The target was FMN-dependent NADPH-azoreductase, a flavoenzyme that reduces azo compounds. The binding site lay mainly on a helix, strands and loops near its N-terminus.

Target sequence: MKNVLFIYGSLREQSSSKALTLALADRLGDQCIVTIAQIGDLPHFNSDIERNGAVTTFVDQIAAADGIVIVTPEYNYSVPGPLKNAIDWASRPALNSVFKGKPVFVISVSAGALGGVRAQAHLKYILNGMLAQVYPAPEIVVAHSIAAVEDGIFANVATLDFAAENLSGFFDVLDAREAAPE

The binder was an antibody Fv with a heavy chain (HC) and a light chain (LC), each numbered sequentially rather than by an antibody scheme.

Starting design: VH: EVQLVESGGGLVKPGGSLRLSCAASGFDIEVHFMHWVRQTPEKRLEWVATIRPNPSNTYFPDSVKGRFTISRDNAKNSLYLQMNSLRAEDTAVYYCARNEVPTGPSKLYGDLVWGQGTTVTVSS VL: DIVMTQTPLSLSVTPGQPASISCKSSQRVVYKDGRNLLNWYLQKPGQSPQLLIYYASNRASGVPDRFSGSGSGTDFTLKISRVEAEDVGVYYCMQRLFSSFTFGGGTKVEIK

The predicted pose of the binder on its target:
Amino acid sequence: MKNVLFIYGSLREQSSSKALTLALADRLGDQCIVTIAQIGDLPHFNSDIERNGAVTTFVDQIAAADGIVIVTPEYNYSVPGPLKNAIDWASRPALNSVFKGKPVFVISVSAGALGGVRAQAHLKYILNGMLAQVYPAPEIVVAHSIAAVEDGIFANVATLDFAAENLSGFFDVLDAREAAPE
Amino acid sequence: EVQLVESGGGLVKPGGSLRLSCAASGFDIEVHFMHWVRQTPEKRLEWVATIRPNPSNTYFPDSVKGRFTISRDNAKNSLYLQMNSLRAEDTAVYYCARNEVPTGPSKLYGDLVWGQGTTVTVSS
Amino acid sequence: DIVMTQTPLSLSVTPGQPASISCKSSQRVVYKDGRNLLNWYLQKPGQSPQLLIYYASNRASGVPDRFSGSGSGTDFTLKISRVEAEDVGVYYCMQRLFSSFTFGGGTKVEIK
């Protein structure tokens, strides 16, 4: 069974990217081994300092994953600072990091009408630059995402069903990469 | 270091209730699949409850469904099992468990990180 | 619920002799990629269960090569080529193809 790492880009206790991530990991939890990254304890990236335990854990989680799902909010037209910081730690060495060849599925959320589409485009550009294998799918953008969260739980069933169905296609590709010829 | 410490076991009469606790350290419980597994006096291992990172989704075998509830408190980093309408066959050592997560090439699907266990005895 | 049946329920083995444990499931425990989602565990006295074999036949890290697993679908076997004193305990098979996980009834291994 494939290992899937889920990453969400917000540190806020009540965030729609966190809520959606947890709901998707639950919905898909019988189809993969779920790991959920925690990026809040990562120090600011600085090439002058050694990796601490949190950085090592995060990099090892990426290395062990057969595929990655990233749910990013949009802050100021781009990815959140904590998410970019996590990527900076894990993007080394250049062009030969744990992201090289790694299948990645990207989802974006926002409170606004555009669903974080600009952050999604920016994140895909970053991932392509690191030679990740960004999964080609219709863009999954979740507009008005705050309204979908009730008491920290992502409650919009239609949105969950749509995202989970598209992720099942990604999961099928991950399974085919591991399977011996039939 | 990852630790799971159960408490709240004891002697209870049939039809009674008991609440077990599991204190977790070395990881954040809210992002993990958490379980209760029991071991009977006959040394049978039985899964009895699961809570996923989305806490509204909880899972139970038919033998305890409707009688047991699983919950957690993220602020206390603690897992709970509420057991109602207890029966003699619920007598067991109850373990808190977490799915092992891969951080390298080792320990794959189906492995668990186990707690120390707490004993529940249901007897008249 | 899926039923996992282990035989025998107990073994008393002379040190250095082989042992064999059977596990049968009421349903196939094969994932769609062809892997058998069947693990073997050893619970030594006073300890929690420890993983021996995963995916029916792969030894976990640090497990001696005297332990081997085989089988597929519904029928699985754990073999110990030469039983040693530290192998005493209860052996369980476990499956997790479904949203729950199910253990076999256990096989107690003792030294004569």

Every structure and binding outcome described here was computed, and none was measured. Each round altered the working design, the best variant up to that point.

## Round 1: HC P53N/N54D

In CDR-H2, HC P53 rested against target I36, and HC N54 against target D26. Given P53N/N54D, the variant was expected to fall far short of the starting design in binding. It could not be placed reliably on the target. An aspartate beside D26 may have been repelled, but the two changes were not tested separately. Neither was kept.

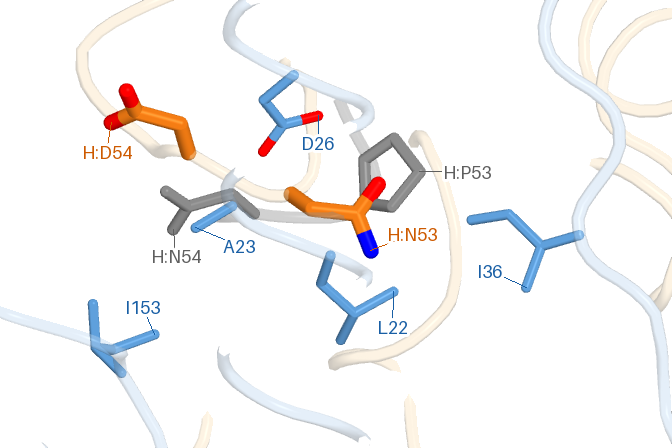
HC P53N/N54D, with old side chains in gray, new ones in orange, and target L22, A23, D26, I36 and I153 in blue. Dashes in these pictures mark polar contacts in a single prediction; only those that persist from model to model count as bonds in the text.

## Round 2: LC Y55W

LC Y55, in CDR-L2, hydrogen-bonded to the backbone of target M1. Computationally, the binder carrying Y55W bound much less favorably than the working design. No dependable bound arrangement emerged. Tryptophan is bulkier and lacks the hydroxyl, so it probably could not reproduce that bond, and tyrosine stayed.

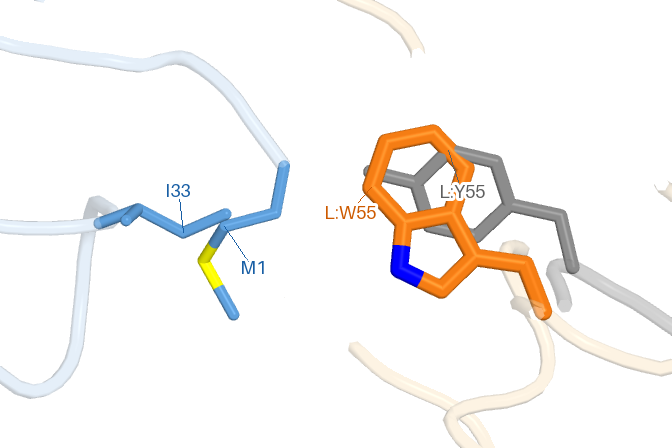
LC Y55W with target M1 and I33.

## Round 3: LC R35K

LC R35, in CDR-L1, formed a salt bridge with target E178. Changing it to lysine enhanced predicted binding, and this variant became the working design. The lysine gave up that bridge and only grazed target M1, but LC D33 gained a hydrogen bond to the M1 backbone, and HC N54 met target A23. The smaller cationic group may have let CDR-L1 settle against the target's N-terminus.

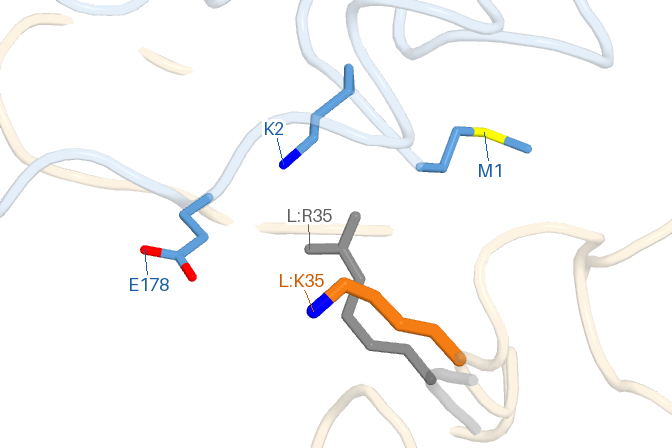
LC R35K with target M1, K2 and E178.

## Round 4: HC V101W

HC V101, in CDR-H3, made only glancing contact with target T35. With V101W, binding was expected to be far weaker than in the working design. The complex could not be modelled with confidence, possibly because the indole ring found no room in a space suited to valine. The change was dropped.

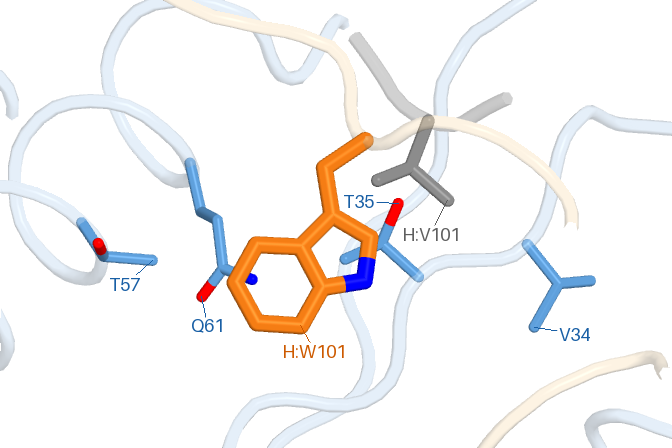
HC V101W with target V34, T35, T57 and Q61.

## Round 5: HC P105L

Further along CDR-H3, HC P105 brushed target E182. In the computation, the P105L binder compared very unfavorably with the working design and was set aside. Leucine found no lasting partner, HC N54 lost target L22 and A23, and HC Y59 lost a hydrogen bond to target D26. These losses in another loop suggested that proline's rigidity helped orient the binder as a whole.

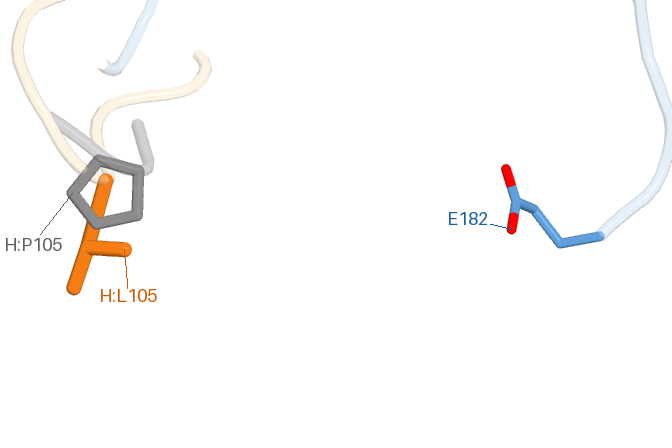
HC P105L with target E182.

## Round 6: HC N54M

HC N54 now lay against target L22, A23 and D26, hydrogen-bonding to the last. Replacement by methionine impaired predicted binding, so asparagine remained. Methionine contacted target L22 and I153, and LC K32 gained a salt bridge to target D175. However, D26 lost its bonds to HC positions 54 and 59 and its salt bridge to HC R52, while HC P55 left I153. The longer, nonpolar side chain apparently unsettled the polar network around D26.

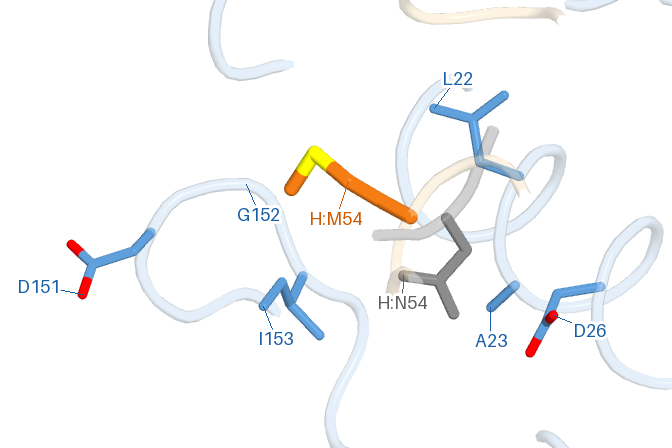
HC N54M with target L22, A23, D26 and I153.

## Round 7: HC V101S

HC V101 still lay at the edge of target T35. Given V101S, the variant was expected to bind far less well than the working design and was discarded. Serine kept the marginal contact. Gains elsewhere, including HC T103 against target D60, came as CDR-H2 lost contacts with target L22, A23 and I153. Together with the tryptophan result, this suggested that a compact hydrophobic residue supported the shape of CDR-H3.

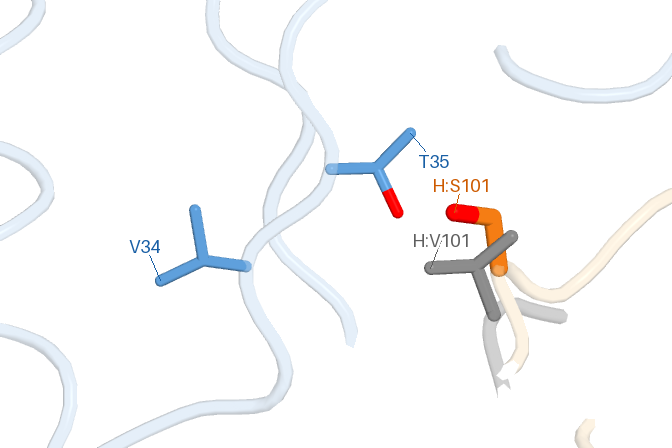
HC V101S with target V34 and T35.

## Round 8: HC L108P and LC F98G

HC L108, in CDR-H3, had no persistent target contact, and LC F98, in CDR-L3, only skimmed target D30. Computationally, the binder carrying HC L108P and LC F98G bound more favorably than the working design, and both changes were carried forward. Proline lightly touched target I33, while glycine remained marginal to D30. These contacts did not explain the gain, and neither change could be credited alone.

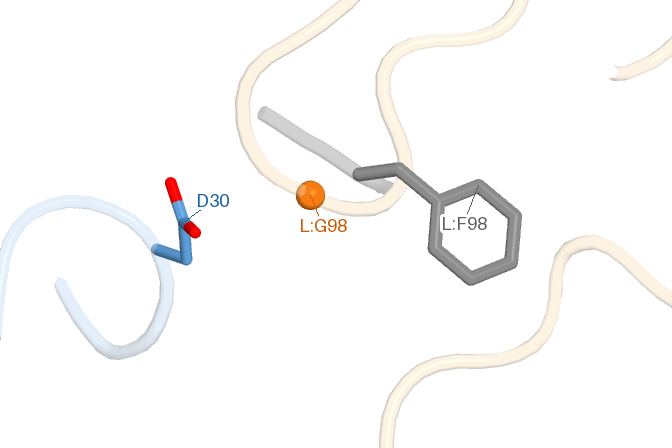
LC F98G with target D30.

## Round 9: HC P102Y

HC P102, in CDR-H3, sat against target strand residues N3 and I33. Changing it to tyrosine severely impaired modelled binding, and proline was retained. Tyrosine contacted target N3 and A64, while a salt bridge between HC K107 and target D66 disappeared. Added bulk and a freer backbone may have displaced the loop.

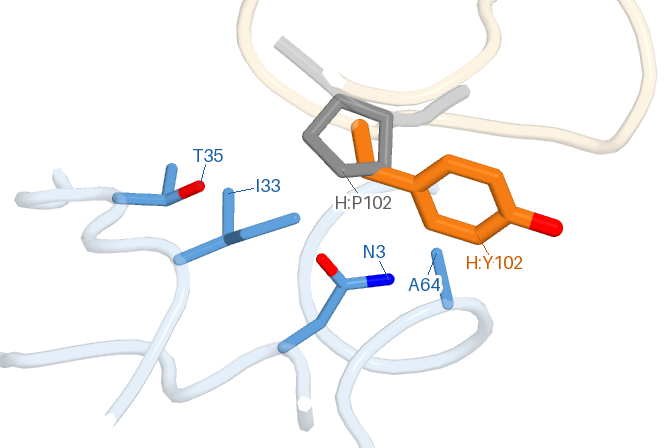
HC P102Y with target N3, I33, T35 and A64.

## Round 10: HC R52F

HC R52, in CDR-H2, formed salt bridges with target D26 and D30 and hydrogen-bonded to the D26 backbone. With R52F, expected binding fell far below that of the working design, so arginine stayed. Phenylalanine still leaned on D26 but made none of these bonds, and HC Y59 also lost its hydrogen bond there. This acidic patch seemed to need a cationic donor.

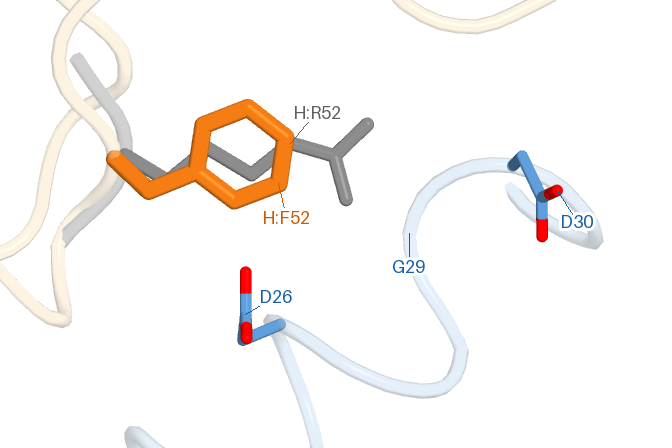
HC R52F with target D26, G29 and D30.

## Round 11: HC F33T and LC Y31H

HC F33, in CDR-H1, covered target G29 and V34. LC Y31, in CDR-L1, contacted target M1 and Q31 and hydrogen-bonded to the Q31 backbone. The binder carrying HC F33T and LC Y31H was computed to bind much less favorably than the working design and was not kept. Threonine made no stable contact and histidine retained only M1, which LC L37 also reached. Both replacements were probably too short, although their separate effects remained unknown.

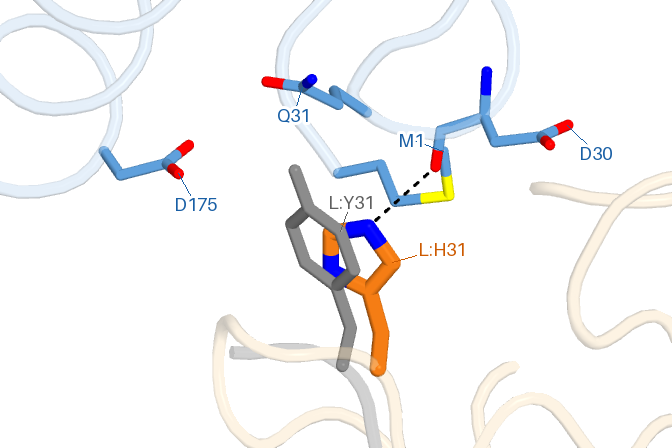
LC Y31H with target M1, D30, Q31 and D175.

## Round 12: HC V31L

HC V31, in CDR-H1, abutted target I36 and Q38. Exchanging it for leucine had essentially no net effect on predicted binding, and the working design kept valine. Leucine touched the same residues, suggesting that there was room for the extra carbon but little for it to bury.

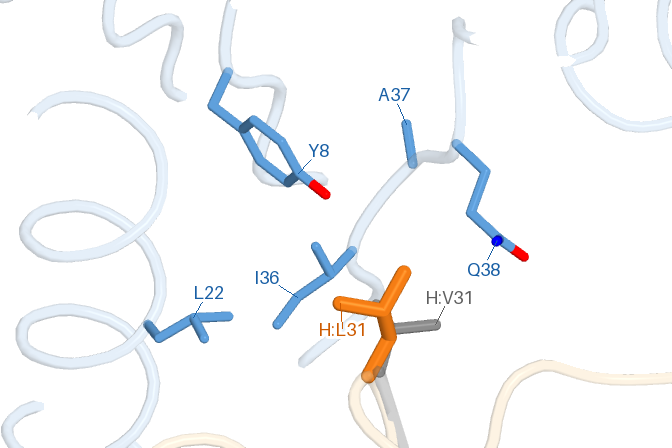
HC V31L with target Y8, L22, I36, A37 and Q38.

## Round 13: HC N57F/Y59N

HC N57 and Y59, in CDR-H2, both hydrogen-bonded to target D26. Given N57F/Y59N, the variant was expected to trail the working design by a wide margin in binding and was dropped. Phenylalanine touched D26 without bonding, the new asparagine had no regular partner, and HC N54 lost target L22. Depriving the aspartate of donors was the likely cost of the pair.

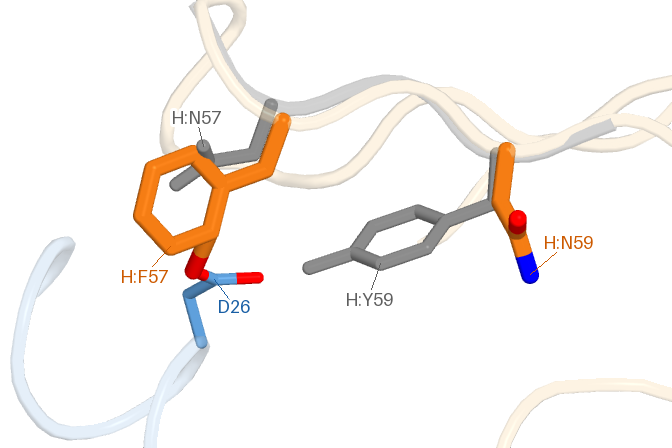
HC N57F/Y59N with target D26.

## Round 14: HC P53L

HC P53 contacted only target I36. Computationally, the P53L binder bound more favorably than the working design and replaced it. Leucine spanned target L22, A25, D26 and I36, and the backbones of HC L53 and N54 hydrogen-bonded to D26. HC F33 also reached D26, and HC R52 met target G29. In exchange, R52 lost its D26 salt bridge, and N54 its packing against L22 and D26. Leucine probably filled a hydrophobic patch between helix and strand while supplying the backbone NH that proline lacks.

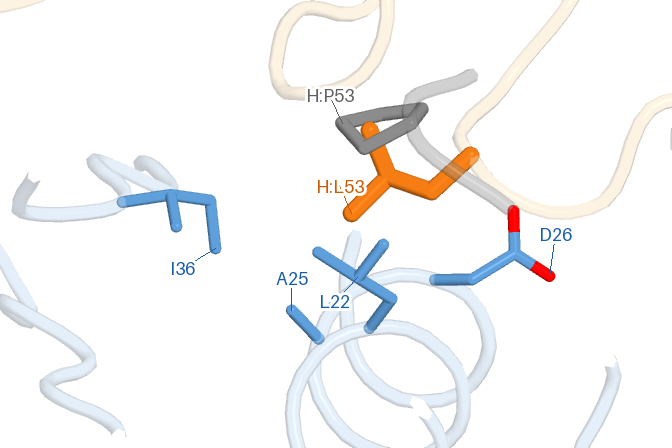
HC P53L with target L22, A25, D26 and I36.

## The design and its interface

The best variant carried HC P53L/L108P and LC R35K/F98G. It was predicted to bind far better than the starting design, with a confidently modelled interface.

Final design: VH: EVQLVESGGGLVKPGGSLRLSCAASGFDIEVHFMHWVRQTPEKRLEWVATIRLNPSNTYFPDSVKGRFTISRDNAKNSLYLQMNSLRAEDTAVYYCARNEVPTGPSKPYGDLVWGQGTTVTVSS VL: DIVMTQTPLSLSVTPGQPASISCKSSQRVVYKDGKNLLNWYLQKPGQSPQLLIYYASNRASGVPDRFSGSGSGTDFTLKISRVEAEDVGVYYCMQRLGSSFTFGGGTKVEIK

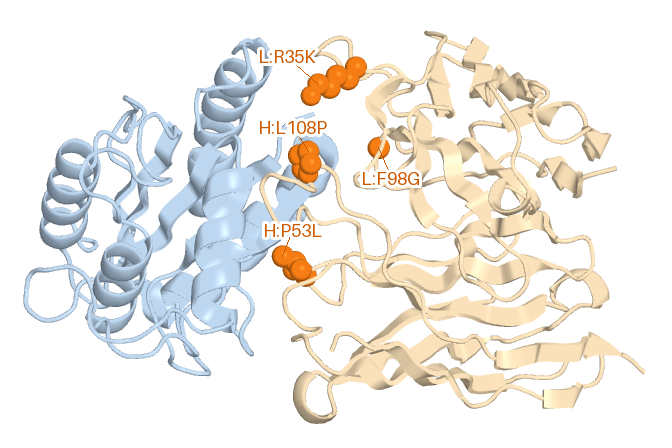
The final complex, with the target in pale blue, the binder in pale orange and side chains differing from the start as orange spheres.

The predictions favored a binder that surrounded target D26 and D30 with hydrogen-bond donors and positive charge, through HC R52, N54 and N57, and placed a leucine at HC 53 against target L22, A25 and I36. Aromatic HC F33, LC Y31 and LC Y55 covered the adjoining surface, although the first two were tested only together. Lysine was preferred to arginine at LC 35, whereas valine and leucine served about equally at HC 31. CDR-H3 did best with compact V101 and prolines at 102 and 105, and HC P108 with LC G98 was favored as a pair. The predictions argued against replacing the donors around target D26 with nonpolar side chains, adding aromatic bulk at HC 101, HC 102 or LC 55, and assuming that a residue with little target contact was free to vary.